Designing a minibinder against an Activator of Hsp90 ATPase homologue domain protein

A glutamate stood out at this site. It sat on a loop of the target, just after a pair of glycines, where a binder could reach both its charged side chain and its backbone. The target was the Activator of Hsp90 ATPase homologue 1/2-like C-terminal domain-containing protein, and the binder was a helical miniprotein of 63 residues. All structures and binding effects here were computed, and none was tested at the bench.

The target had this sequence: MTGTREGIDLTRVLDAPQQRVFAAWTSPEDFAAWYGGEADVPLDRVAMDVRPGGSWRLVIVMPGVEMPFHGVYREVSEPDGLVFTLKDGSAPEDAEGETVTVTFSDLGDGTTELAFQQRGGHLTPEQYAAAEDGWEAFFDALAARLATHP

The binder started as: SFDIEKFFEEFREKLEKAKSKEEIYELFEEFYEKLKEEEPEEAEFALKKMLALFNEAIKRLRQ

Structure prediction before any mutation:
Amino acid sequence: MTGTREGIDLTRVLDAPQQRVFAAWTSPEDFAAWYGGEADVPLDRVAMDVRPGGSWRLVIVMPGVEMPFHGVYREVSEPDGLVFTLKDGSAPEDAEGETVTVTFSDLGDGTTELAFQQRGGHLTPEQYAAAEDGWEAFFDALAARLATHP
Amino acid sequence: SFDIEKFFEEFREKLEKAKSKEEIYELFEEFYEKLKEEEPEEAEFALKKMLALFNEAIKRLRQ
Repeated sequence: MTGTREGIDLTRVLDAPQQRVFAAWTSPEDFAAWYGGEADVPLDRVAMDVRPGGSWRLVIVMPGVEMPFHGVYREVSEPDGLVFTLKDGSAPEDAEGETVTVTFSDLGDGTTELAFQQRGGHLTPEQYAAAEDGWEAFFDALAARLATHP
Repeated sequence: SFDIEKFFEEFREKLEKAKSKEEIYELFEEFYEKLKEEEPEEAEFALKKMLALFNEAIKRLRQ
């Protein structure tokens, strides 16, 4: 009846130049502003060492709970894309976590195509569907950030 | 036993009726406290879905 989902694939056209989109994913001030969607991500708790082998971490703060996220950059190809790992509080401590691959393609008209992939096989199909909804909300916030902070 | 699907259904329904960000924040806290009490080992994963519903509600309120 239902198919098995083993990851997330999303595409979004963003009204910003490629370099600005890359900065939004690699600048702590920008990343904290959109990661988590409408939820609070305190900038003073963000750490990002944007280079192959560098780590990143942040926390989404909700009423009564904190949601930590962290990972390691595998590839940093400015301004074309990133590959990094993603772990949250549900991942086993010694697991690699999910792998995120994101590419930014200059469309030639001042806009950029974001192509997002998450893989790892550690989530159930329902968990991937929920995570996909989460990323859609984050990308709405990303688009809003780019519109107000060109 | 605890029915996680009914939990999310109830959460979503109350969020859809919320009229302010303050109310949405209060609902999030109320439901998360219930989740921790009923299913502490599943709470962290369920939290991601709760966040997605929270974001949807805030976005809807602003539209």

That glutamate was Glu38. In the starting model, the binder's third helix ran past it and made most of the interface, touching target loops, strands and a helix. The binder's second helix leaned on the target stretch from Met62 to Val65. In each round, a script made an edit to the best design so far, and the result was compared with that design.

The first round put threonine in place of Ile58, late in the binder's third helix, and predicted binding was about unchanged. Isoleucine had rested against the target's Glu38, and the smaller, more polar threonine did too. That contact apparently did not need a fully hydrophobic side chain. The starting design stayed.

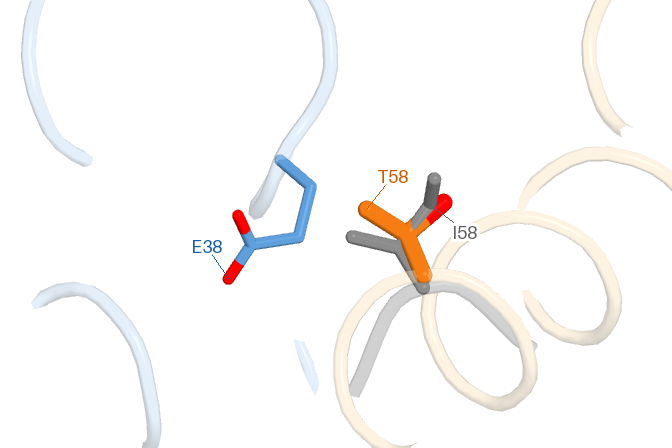
Threonine (orange) in place of the binder's Ile58 (gray), with the target's Glu38 in blue. Dashes in these pictures mark polar contacts in a single prediction; the text goes by what most predictions agree on, which may be fewer bonds.

Round two, asparagine in place of Arg62 near the end of the same helix, brought no clear predicted gain or loss. Arginine had formed a salt bridge with the target's Glu38, which the shorter asparagine only grazed. The bridge seemed to be worth little, as is common where water competes for the charges. The edit was not kept.

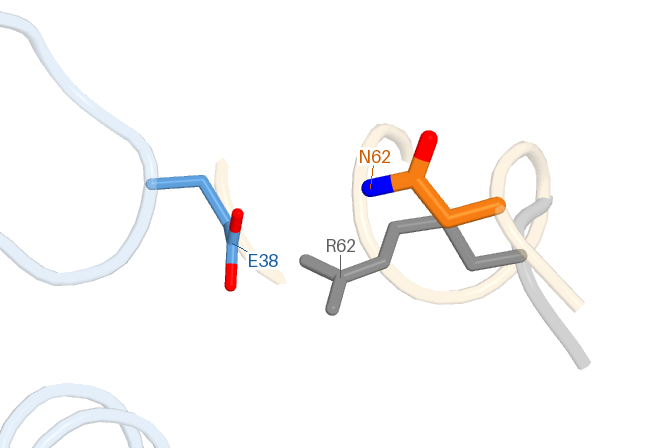
Asparagine in place of the binder's Arg62, beside the target's Glu38.

Valine in place of Asn55, in round three, gave a large predicted loss. From the third helix, asparagine had hydrogen-bonded to the backbone of the target's Gly36 and Glu38 while lying against Gly37 and Ala137. Valine occupied much the same spot, but its side chain could make no hydrogen bonds, so it probably covered polar backbone without giving it a partner. The binder's Glu29 also lost touch with the target's Pro63. Asparagine stayed.

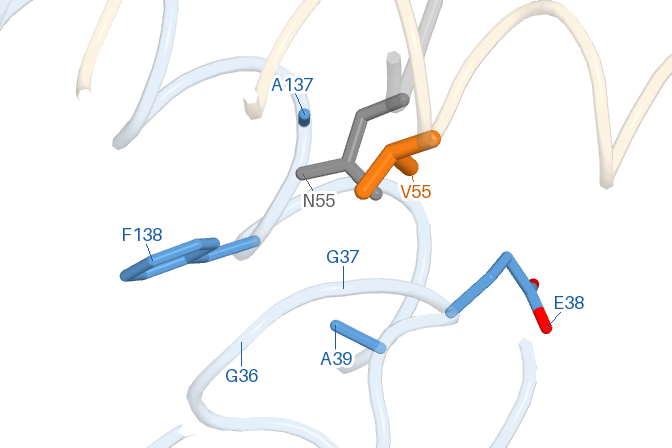
Valine in place of the binder's Asn55, with the target's Gly36 to Ala39, Ala137 and Phe138.

Round four tried leucine in place of Glu44, early in the third helix, and the prediction hardly moved. Glutamate had lain against the target's Gly89 and Ser90, whereas leucine merely brushed them. In this arrangement it seemed to find little hydrophobic surface to cover, and the starting design remained the best design so far.

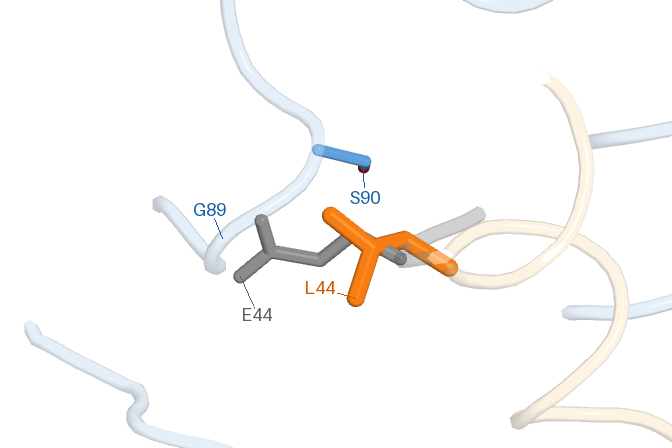
Leucine in place of the binder's Glu44, near the target's Gly89 and Ser90.

In round five, methionine in place of Phe54 led to a large predicted loss and was discarded. The ring had reached from the third helix to the target's Glu38 and Ala39 as well as Met62. Methionine held on to Met62 alone. A broad, rigid ring could apparently span the gap between loop and strand in a way that a slim, flexible chain could not.

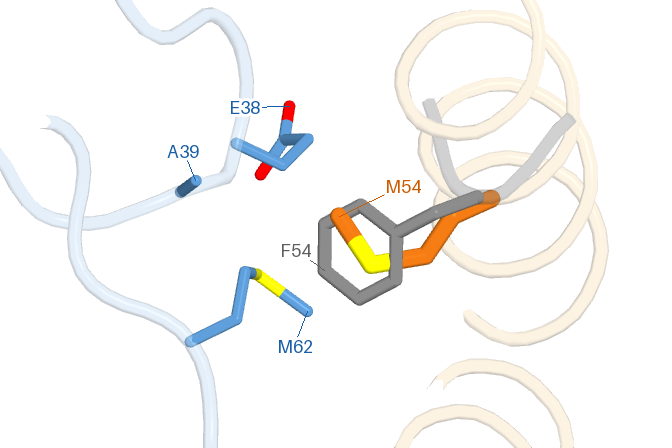
Methionine in place of the binder's Phe54, with the target's Glu38, Ala39 and Met62.

Methionine in place of Leu51 came in round six, with a predicted loss. Leucine, midway along the third helix, had nestled among the target's Ile60, Met62, Met67 and Phe138. Methionine touched the same hydrophobic residues, so its contacts did not explain the result, although the binder's Glu44 slipped off the target's Gly89. Perhaps leucine fitted more snugly or cost less to hold still. It was retained.

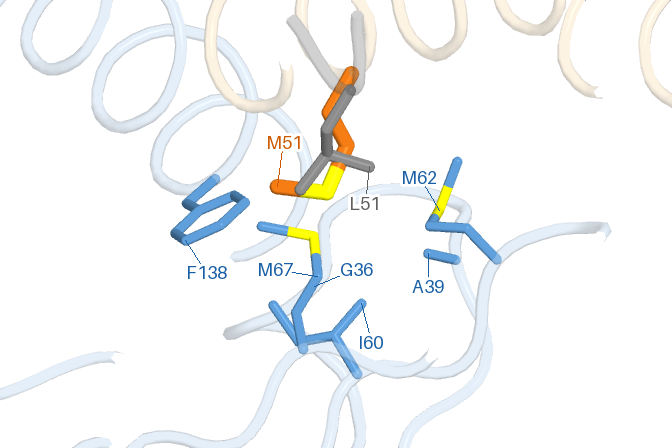
Methionine in place of the binder's Leu51, among target residues including Ile60, Met62, Met67 and Phe138.

Round seven put tyrosine in place of Leu47, a turn earlier on that helix, and the outcome was a predicted loss. Leucine had covered the target's Val65 and Met67, both on a strand. Tyrosine kept only Met67, so its extra bulk brought no wider contact. The edit was dropped.

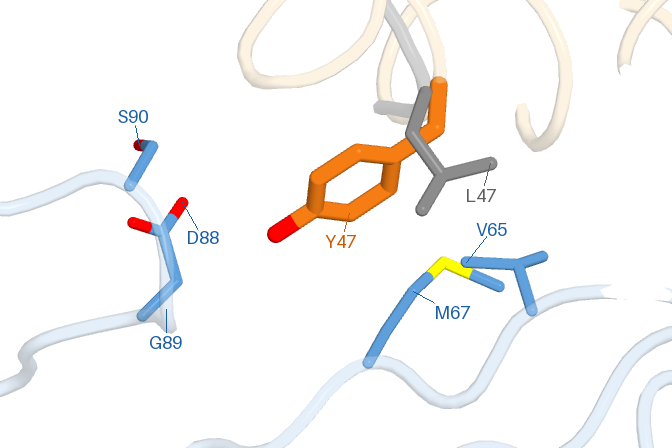
Tyrosine in place of the binder's Leu47, with the target's Val65, Met67 and Asp88 to Ser90.

With isoleucine in place of Leu47, round eight also produced a predicted loss. Again the target's Met67 was kept and Val65 lost, and a new contact between the binder's Tyr25 and the target's Met62 did not make up for it. A larger residue and an equally sized one had now fared alike, which suggested that leucine's particular shape mattered. Leucine stayed.

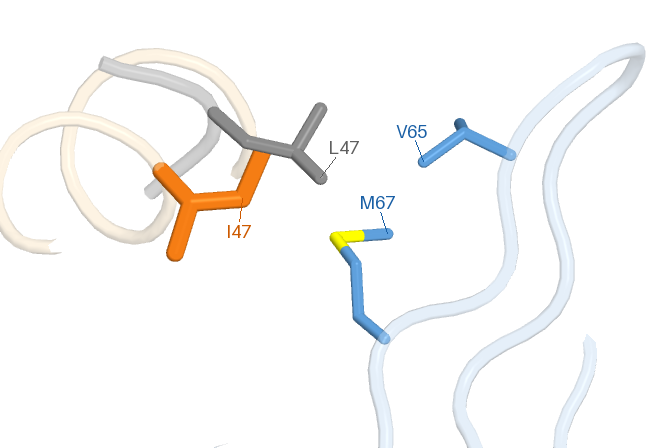
Isoleucine in place of the binder's Leu47, beside the target's Val65 and Met67.

Round nine, histidine in place of Asn55, ended in a predicted loss. Histidine preserved the hydrogen bond to the backbone of the target's Glu38 but gave up the one to Gly36. Valine, with neither bond, had suffered more. That ordering suggested that the small amide of asparagine was valuable for the way it matched this loop's backbone, and the starting design still stood.

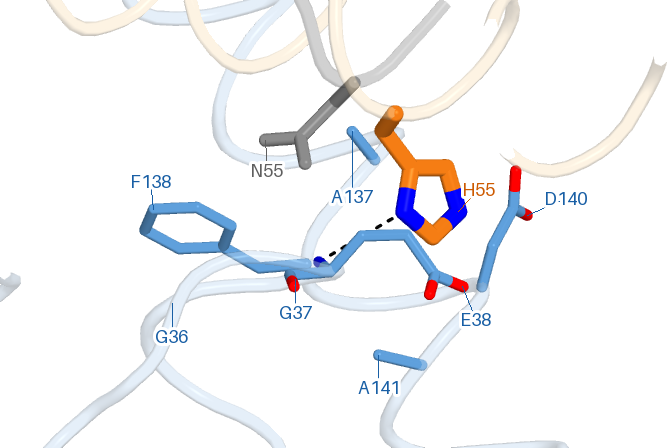
Histidine in place of the binder's Asn55, with target residues including Gly36, Gly37, Glu38 and Ala137.

Methionine in place of Lys48, in round ten, gave a large predicted gain. Lysine had reached from the third helix to form a salt bridge with the target's Asp88. Methionine instead settled against the target helix, on Ala131, Gly134, Trp135 and Phe138. The small alanine and glycine plausibly left a hollow beside the aromatic rings, and filling it with a flexible nonpolar chain seemed to outweigh the lost charge pair.

Other contacts shifted too. The binder's Tyr25 gained the target's Met62, its Phe28 gained the target's Met67, and its Glu29 moved from the target's Pro63 to Val65. The binder's Glu44 came away from the target's Gly89 and Ser90. The design with Met48 became the best design so far.

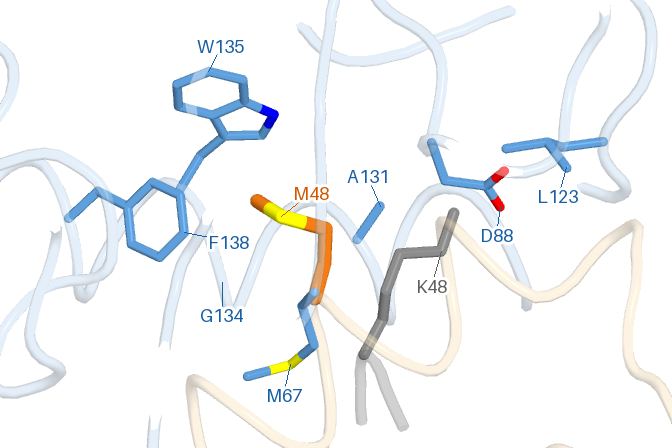
Methionine in place of the binder's Lys48, with target residues including Asp88, Ala131, Gly134, Trp135 and Phe138.

Round eleven returned to leucine in place of Glu44, now alongside Met48, and yielded a predicted gain. In this background, glutamate had only skimmed the target's Leu86 and Asp88. Leucine pressed against both and against Phe69, while Glu42, in a binder loop, picked up the target's Leu123.

The same edit had been neutral in round four. The likely difference was that the Met48 edit had brought position 44 within reach of hydrophobic strand residues, giving leucine something to cover. Leu44 and Met48 were both carried forward.

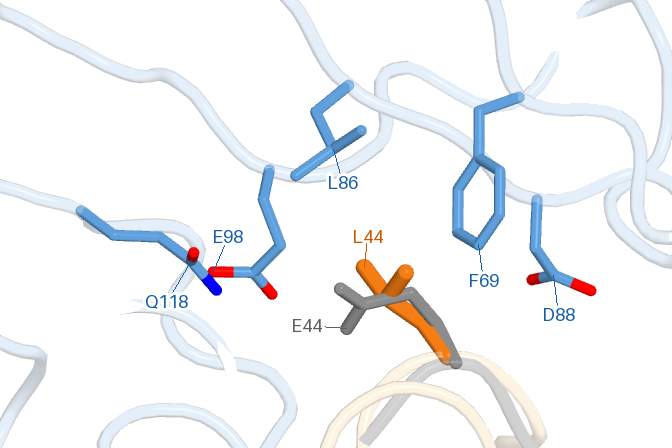
Leucine in place of the binder's Glu44, with the target's Phe69, Leu86, Asp88, Glu98 and Gln118.

In round twelve, leucine in place of Arg62 left predicted binding about level. The salt bridge to the target's Glu38 disappeared, leucine found no lasting partner, and the binder's Asn55 lost its packing against that glutamate. As in round two, the bridge looked dispensable, but with nothing gained, arginine stayed.

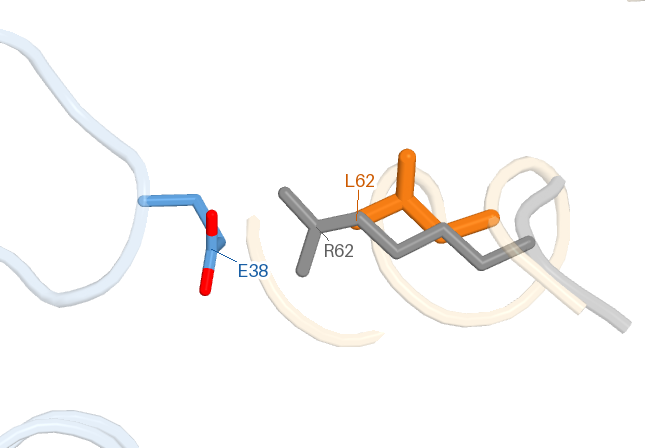
Leucine in place of the binder's Arg62, with the target's Glu38.

Round thirteen put isoleucine in place of Phe45, and a large predicted loss followed. Phenylalanine, early in the third helix, had rested on the target's Leu123 and Gln127. Isoleucine kept both and added Ala131, and the binder's Leu44 gained a backbone hydrogen bond with the target's Asp88. The contacts therefore did not account for the loss. The flat ring may have fitted better, or isoleucine, which branches close to the backbone, may have suited the helix less well. The edit was set aside.

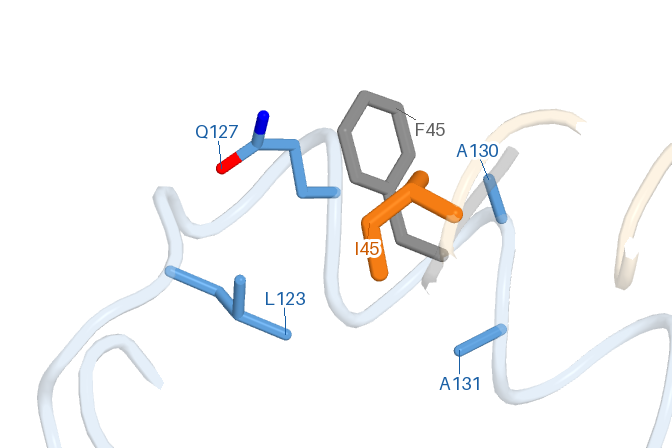
Isoleucine in place of the binder's Phe45, with the target's Leu123, Gln127, Ala130 and Ala131.

Tyrosine in place of Met48 was the edit in round fourteen, and the predicted loss was large. Tyrosine left the target's Ala131, Gly134, Trp135 and Phe138 and lay against Phe69 and Asp88, hydrogen-bonding to the latter. The binder's Glu42 also lost the target's Leu123. The stiff ring probably could not fit where methionine had. Both lysine and tyrosine had engaged Asp88 and both fell far short of methionine, which pointed to the hydrophobic hollow as the better partner. Met48 stayed.

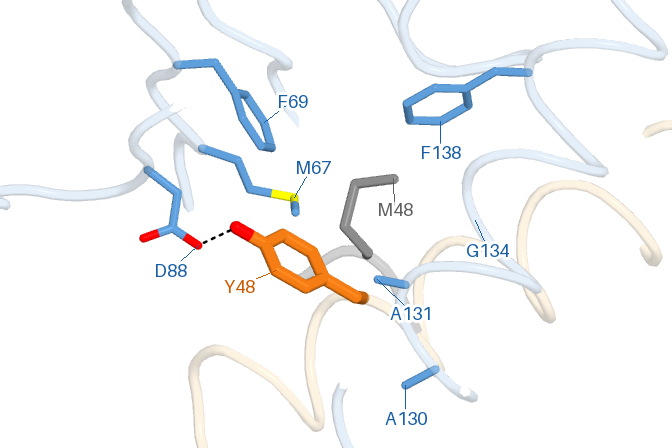
Tyrosine in place of the binder's Met48, with target residues including Phe69, Asp88, Ala131, Gly134 and Phe138.

Round fifteen moved to the second helix, where aspartate in place of Tyr25 caused a large predicted loss. Tyrosine had covered the target's Met62 and Pro63, but aspartate reached only Pro63. A short, charged side chain was presumably a poor match for that nonpolar surface.

Its neighbors rearranged as well. The binder's Phe28 and Glu29 lost the target's Met67 and Val65, respectively, and both met Pro63. The binder's Tyr32 lost its hydrogen bond to the backbone of the target's Glu66, while farther away its Leu44 gained the target's Ser90. Tyr25 may thus have helped seat the whole second helix, and it was kept.

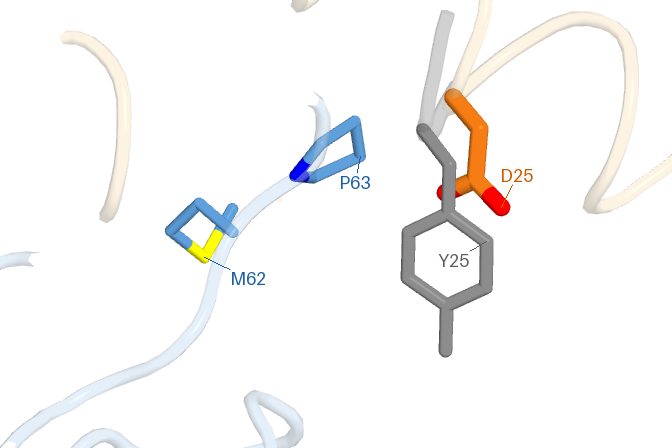
Aspartate in place of the binder's Tyr25, beside the target's Met62 and Pro63.

In round sixteen, glutamate in place of Lys49 made no appreciable predicted difference. Lysine, on the third helix, had touched the target's Ala130 and formed a salt bridge with Asp133. Glutamate lay against both, bringing like charges close together. That even a charge reversal was tolerated suggested a pairing well screened by water. The edit was not adopted.

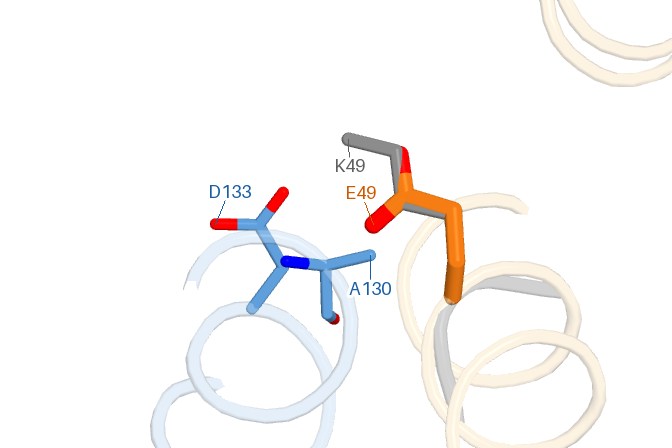
Glutamate in place of the binder's Lys49, with the target's Ala130 and Asp133.

The best design overall was the one from round eleven, with methionine in place of Lys48 and leucine in place of Glu44. It showed a large predicted gain over the start, and its interface was modeled with confidence.

Its sequence was: SFDIEKFFEEFREKLEKAKSKEEIYELFEEFYEKLKEEEPEEALFALMKMLALFNEAIKRLRQ

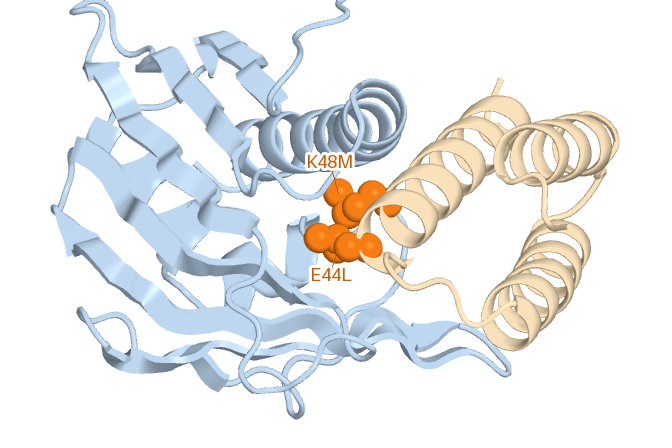
The whole final complex, with the target in pale blue, the binder in pale orange, and the binder's Leu44 and Met48 as orange spheres.

So what did this target want from a binder? The predictions favored well-fitted hydrophobic side chains along the binder's third helix. Foremost was a flexible methionine at 48, lying by the target's Trp135 and Phe138, and with it a leucine at 44 against the target's Phe69 and Leu86. They favored leucines at binder positions 47 and 51, around the target's Met67, and aromatic rings at 45 and 54 and, on the second helix, at 25. The key polar position was 55, where asparagine bonded to the backbone of the target's Gly36 and Glu38.

The predictions were largely indifferent to the salt bridges from binder positions 49 and 62, and to threonine at 58. They went against lysine at 48, aspartate at 25, bulky tyrosine at 47 or 48, and replacements that gave up hydrogen bonds at 55. They also went against the seemingly mild hydrophobic swaps at 45, 47, 51 and 54, where the shape of the side chain appeared to matter as well as its nonpolar character.